Q: A tyrosine sits among leucines and charged residues on a helical face of the target, a bacterial HTH cro/C1-type domain-containing protein. What can mutations in a nanobody teach about this surface?

Target sequence: MKTTFGEYIRLLRNKNELTLTQLAAKLDLDSANLSKIENGKRDFDEKRLPKLAKIFKLNLTELRNEYVTDQIGKHIYETNCTKQLLQVAEEKAEYRRKLNKTLQA

Starting nanobody sequence: QVQLVETGGGLVQPGGSLKLSCAASGSISRALWLGWYRQAPGKQRELVATMNPADETKSEDSVKGRFTISRDNAKNTVYLQMNSLKPEDTAVYYCNALISGGGVADYWGQGTQVTVSS

A: They can suggest which side chains suit it. All structures and binding effects here are computed, not measured, and may be mistaken. Nanobody numbering is sequential along the chain. Each design is made from, and compared with, the reference, meaning the best design so far. Initially that is the starting nanobody, which the predictions cannot place reliably on the target.

Q: What comes of P53→V in CDR2, with A105→S and Y107→H in CDR3?

A: This design scores below the reference and is dropped. Neither has a dependable position on the target, so contacts cannot explain the difference.

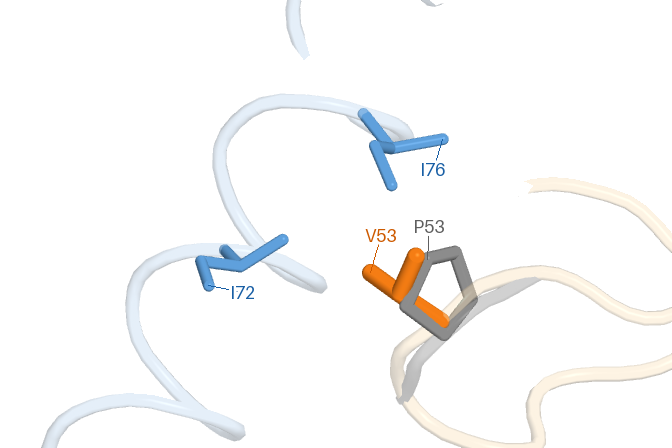
P53→V near target I72 and I76, with the old binder laid onto the new pose, the old side chain in gray, the new one in orange and target residues in blue. Here and below, any dashes link polar atoms that lie close in one sampled model; some don't hold up in repeat predictions, and the text doesn't count them.

Q: What about V104→W alone, in CDR3?

A: The modelled interface deteriorates, so valine stays. Tryptophan offers much more nonpolar surface, but the nanobody still finds no convincing fit.

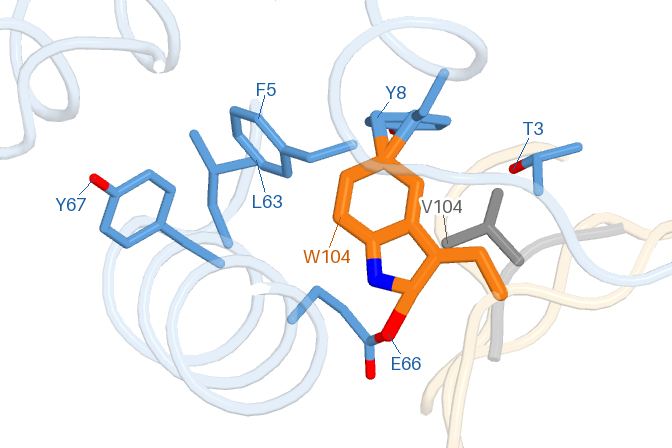
V104→W among target residues including T3, Y8 and E66.

Q: And N96→I, at the base of CDR3?

A: It scores below the reference and is not kept. A polar amide becomes a branched hydrocarbon, with the placement uncertain both before and after.

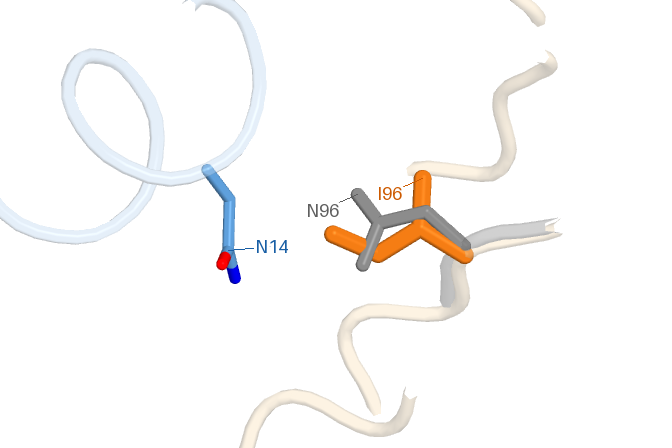
N96→I near target N14, with the old binder laid onto the new pose.

Q: How does E56→D in CDR2 fare with V104→I and Y107→K in CDR3?

A: The modelled interface deteriorates, and all three are discarded. The binding position remains unresolved, and their effects cannot be separated.

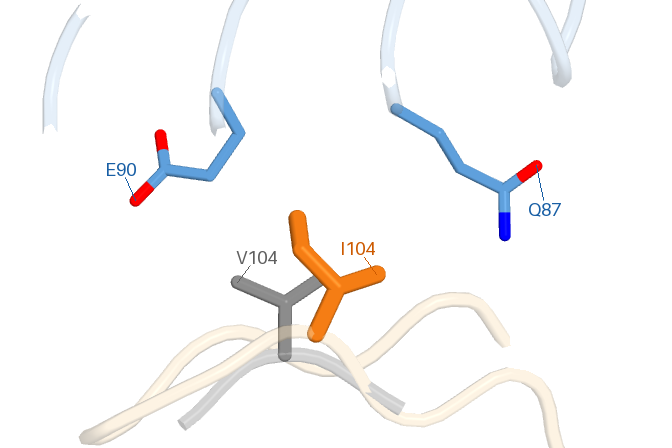
V104→I near target Q87 and E90, with the old binder laid onto the new pose.

Q: What does L98→Y do in CDR3?

A: The design scores below the reference, so leucine remains. The larger, more polar ring yields no trustworthy arrangement from which to read a cause.

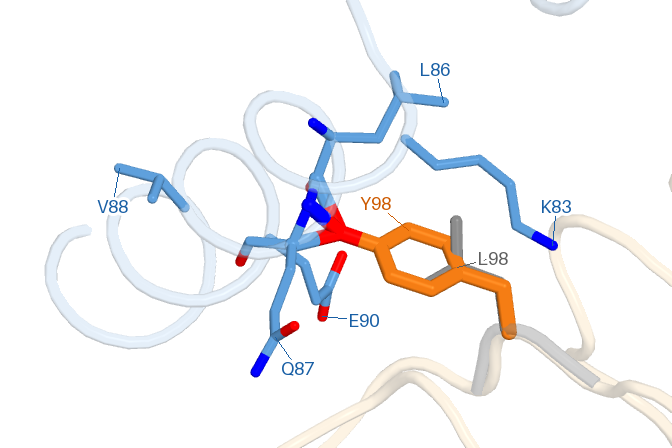
L98→Y near target K83, L86, Q87 and E90, with the old binder laid onto the new pose.

Q: What happens with A105→G in CDR3?

A: The modelled interface improves, and this design becomes the reference. The nanobody now takes a definite position on the target, although G105 itself only grazes target M1. So light a contact hardly explains the gain. Glycine lacks alanine's methyl group and allows more backbone angles, which may let CDR3 settle against the target's N-terminal segment.

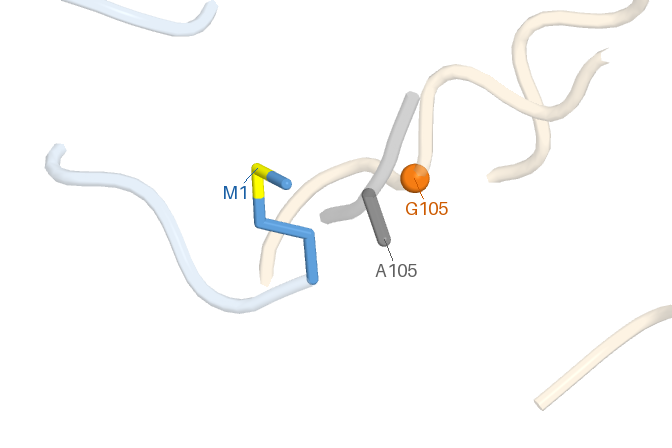
A105→G beside target M1.

Q: And W33→F in CDR1?

A: It scores above the reference and is carried forward alongside G105. The tryptophan rests against target K15 and hydrogen bonds to its backbone. Phenylalanine cannot make that bond but keeps the packing, and the nanobody's framework L47 gains contact with target E17. A lysine's hydrocarbon stem is a good partner for an aromatic ring, and the smaller ring may let the neighboring surfaces fit better. The hydrogen bond appears dispensable.

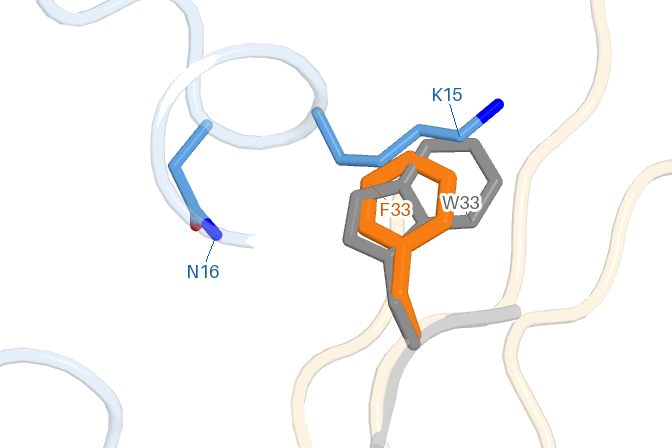
W33→F beside target K15 and N16.

Q: What about L32→A in CDR1, with S100→R and G101→D in CDR3?

A: The modelled interface improves, and all three enter the reference. Leucine at 32 lies against target Y8 and L12, whereas alanine touches only Y8, and the nanobody's L98 now reaches L12. Serine at 100 has no lasting partner, but the long, positive arginine forms a salt bridge with target E66 and a hydrogen bond to the backbone of E62. At 101, glycine's faint contact with target K2 and E66 gives way to a hydrogen bond from the aspartate's backbone to K2.

Elsewhere, nanobody K58 gains a salt bridge to target E17. Nanobody V104 trades packing against target T3 for a backbone-to-backbone hydrogen bond with it, while G103 loses its backbone bond to target E66. This design alone cannot apportion the credit.

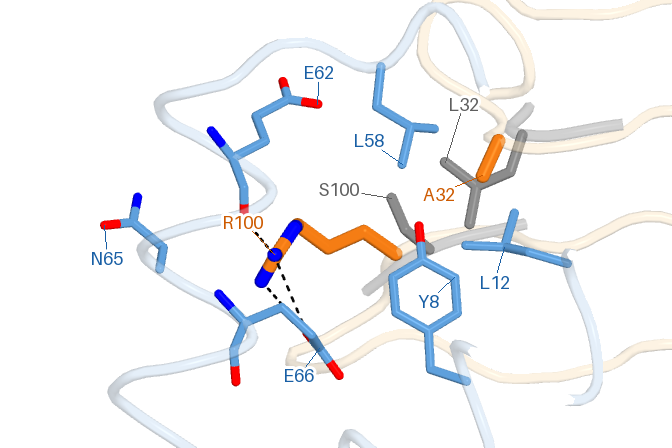
L32→A and S100→R with target residues including Y8, L12, E62 and E66.

Q: How do K58→D in CDR2 and V104→L and G105→N in CDR3 fare together?

A: The design scores far below the reference and is set aside. Aspartate at 58 loses the lysine's salt bridge to target E17, as expected when an acid faces an acid. Leucine at 104 still meets target Y8 but lacks valine's packing on E66 and its backbone bonds to T3 and E66. Asparagine at 105 rests on target M1 and bonds to its backbone, where glycine only skims M1 and K2.

Nanobody R100 swaps its links to target E66 and the E62 backbone for a salt bridge with E62, G102 gains a bond to target K2, and A32 leaves target Y8. CDR3 seems to shift, though no single mutation can be blamed.

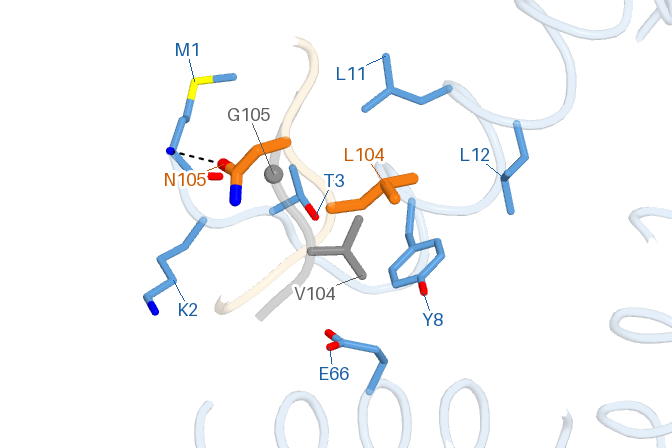
V104→L and G105→N with target residues including M1, T3, Y8 and E66.

Q: What of N52→Y in CDR2, with L98→I and G105→P in CDR3?

A: The modelled interface deteriorates sharply, and the reference stands. In the reference, N52 lies against target K57, L98 fits against target L11, L12 and K15, and G105 brushes target M1 and K2. The mutant has no reliable placement. Proline restricts a backbone that glycine leaves free, isoleucine branches closer to the main chain than leucine, and tyrosine needs more room than asparagine. Any of these could be responsible.

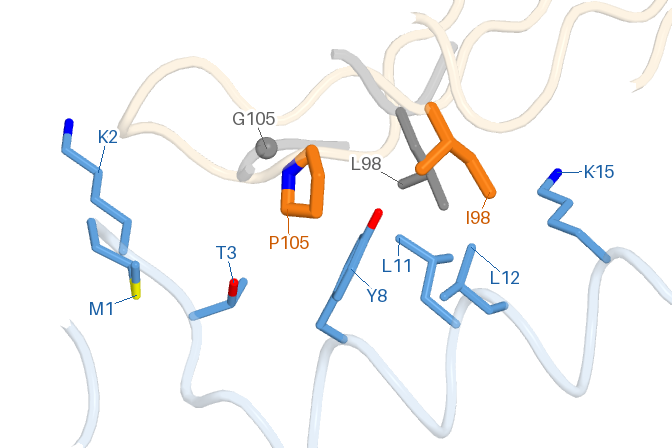
L98→I and G105→P with target residues including M1, L11, L12 and K15.

Q: And N52→F and E56→D in CDR2, with R100→E in CDR3?

A: This one falls far below the reference and is rejected. The nanobody's position becomes uncertain, leaving no support for the old contacts: N52 against target K57, E56 lightly beside it, and R100 with target E62 and E66. A glutamate at 100 would face two acidic residues, so repulsion is plausible, but the CDR2 mutations may contribute too.

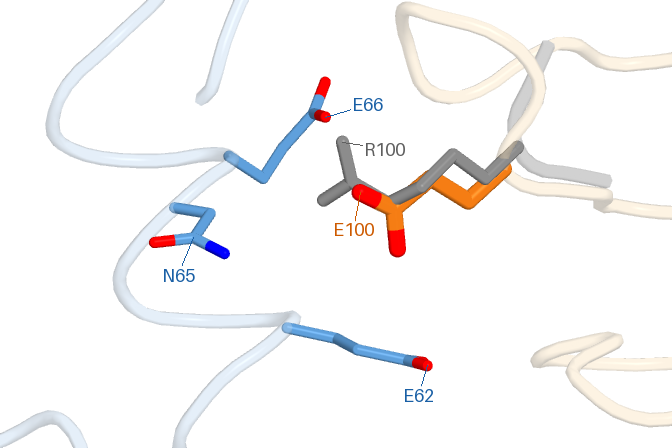
R100→E near target E62, N65 and E66, with the variant laid onto the earlier design's pose.

Q: What follows from E56→R in CDR2, with G103→Y and Y107→F in CDR3?

A: The modelled interface deteriorates greatly, so none is kept. Arginine at 56 loses the glutamate's slight contact with target K57, and phenylalanine at 107 grazes only M1, where tyrosine also reaches K2. Tyrosine at 103 leans on target K2, whereas glycine just brushes K2 and E66. Meanwhile, hydrogen bonds vanish from nanobody R100 to target E62, D101 to K2, and V104 to the T3 backbone. A ring in place of glycine might distort the loop, but that mutation is not isolated.

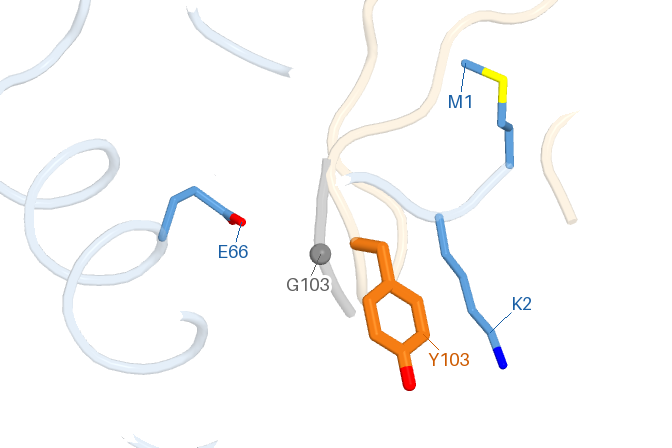
G103→Y beside target M1, K2 and E66.

Q: What if A32→L alone restores the original CDR1 leucine?

A: The design scores far below the reference, so alanine stays. Either side chain touches target Y8, but with leucine the nanobody loses the packing of L98 on target L12 and of R30 on target E62, plus the salt bridge from K58 to target E17. New backbone bonds, from nanobody G102 to target K2 and V104 to M1, do not compensate. This isolates position 32: with R100 and D101 present, its small size matters, probably because it leaves room for L98 to reach the helix.

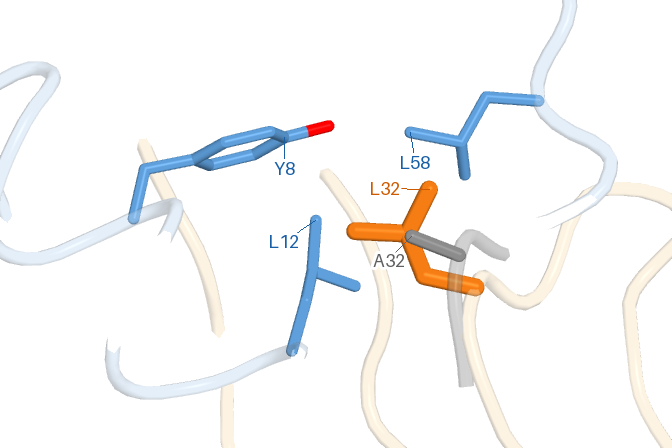
A32→L beside target Y8, L12 and L58.

Q: How does T50→I in CDR2 do?

A: The modelled interface deteriorates, and threonine is retained. It only skims target K15, and isoleucine skims K15 and N16 without gaining firm packing. Farther away, nanobody V104 loses a backbone hydrogen bond to target T3. A larger nonpolar group may suit this polar edge poorly, but the local contacts do not clearly account for the result.

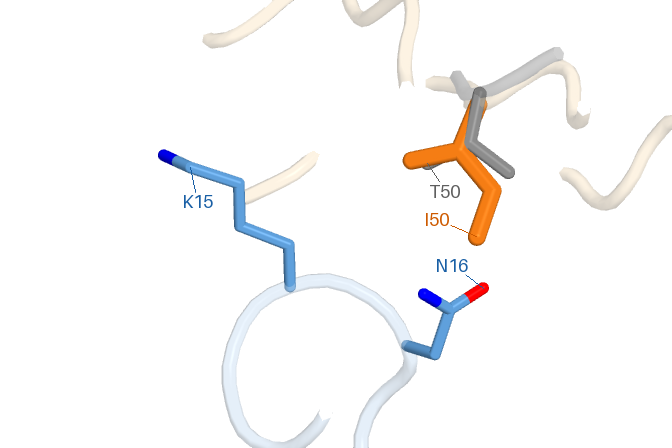
T50→I beside target K15 and N16.

Q: And D106→Y in CDR3?

A: It scores far below the reference and is discarded. Aspartate lies against target L11 and forms a salt bridge with K15. Tyrosine packs against both, hydrogen bonds to K15 and pairs its backbone with target M1, while nanobody Y37 also gains a bond to K15. However, the charge pair is gone, nanobody L98 moves from target L12 and K15 toward Y8, and L47 leaves target E17. The new contacts apparently cannot replace a matched charge and a well-seated leucine.

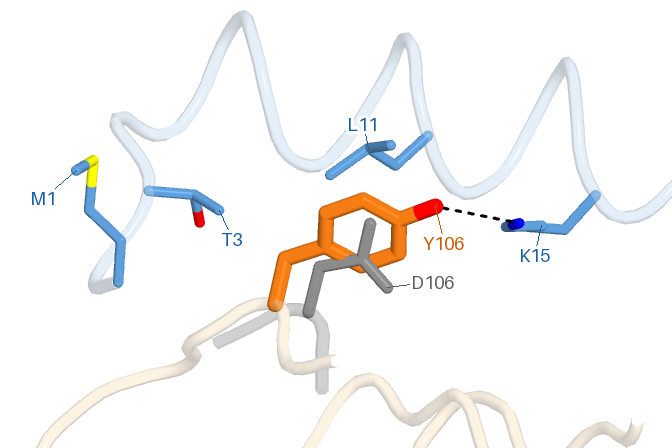
D106→Y with target M1, T3, L11 and K15.

Q: What does V104→M do in CDR3?

A: The modelled interface is essentially unchanged, and the reference keeps valine. Methionine preserves the packing against target Y8 and E66 and the backbone bonds to T3 and E66. Those bonds need no particular side chain, which may explain why a flexible nonpolar replacement is tolerated here without adding anything.

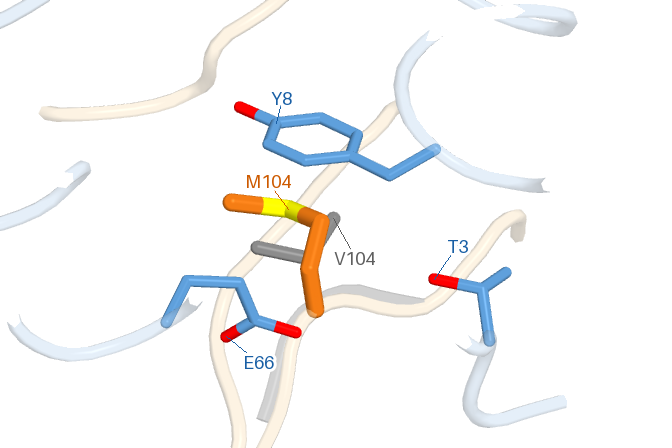
V104→M beside target T3, Y8 and E66.

Q: What about V104→H, D106→W and Y107→V, all in CDR3?

A: Together they score far below the reference and are not adopted. No credible placement remains to support the contacts of V104 with target T3, Y8 and E66, of D106 with L11 and K15, or the light touch of Y107 on M1 and K2. Losing the acid at 106 fits the result with tyrosine there, although the other two mutations could also matter.

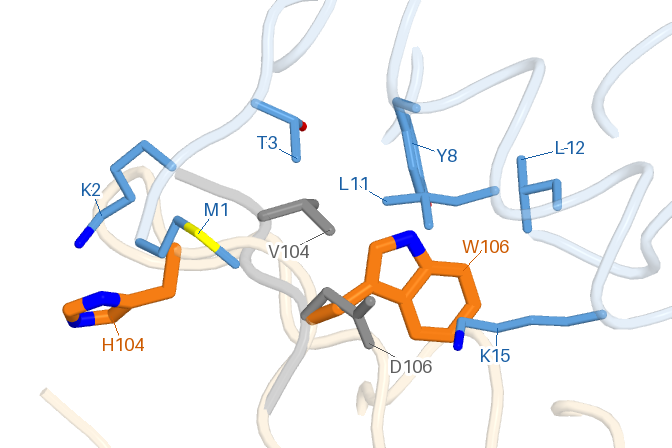
D106→W and V104→H near target T3, Y8, L11 and K15, with the variant laid onto the earlier design's pose.

Q: Which design is best overall?

A: The one carrying L32→A, W33→F, S100→R, G101→D and A105→G. It scores far above the starting nanobody, and its interface is predicted with confidence.

Final nanobody sequence: QVQLVETGGGLVQPGGSLKLSCAASGSISRAAFLGWYRQAPGKQRELVATMNPADETKSEDSVKGRFTISRDNAKNTVYLQMNSLKPEDTAVYYCNALIRDGGVGDYWGQGTQVTVSS

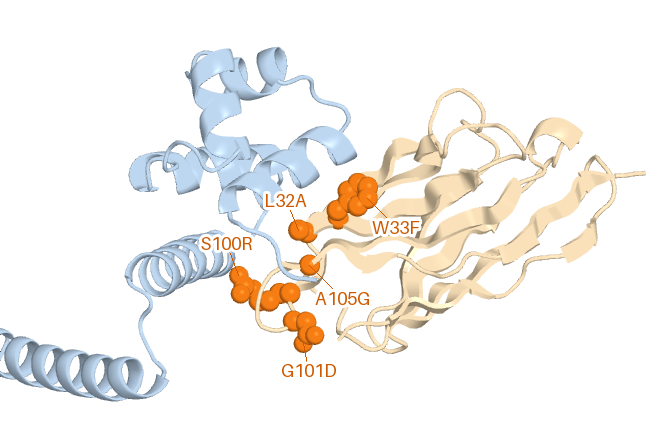
The whole final complex, with the target in pale blue, the binder in pale orange and side chains that differ from the start as orange spheres.

Q: What does this target want from a binder?

A: The predictions favor a compact nonpolar center bordered by matched charges. Nanobody L98 covers target L11, L12 and the stem of K15, while a small A32 and a nonpolar valine or methionine at 104 meet target Y8. Target K15 takes a phenyl ring from F33, a hydrogen bond from N96 and a salt bridge from D106.

The target's acids pair with basic side chains: E62 with nanobody R30, E66 with R100, and E17 with K58. Nanobody E60 also lies near E17, a like-charge pairing that no design addresses. Nanobody N52, P53 and A54 rest against target K57. CDR3 uses backbone hydrogen bonds at 101 and 104 to hold target K2, T3 and E66, probably helped by glycine at 105.

The predictions argue against extra bulk at 32, 33 or 50, and against trading the acid at 106 for a ring. Reversing the charge at 58 or 100, putting a ring at 52 and replacing the glycines at 103 or 105 also look unfavorable, though that evidence comes mostly from combined mutations.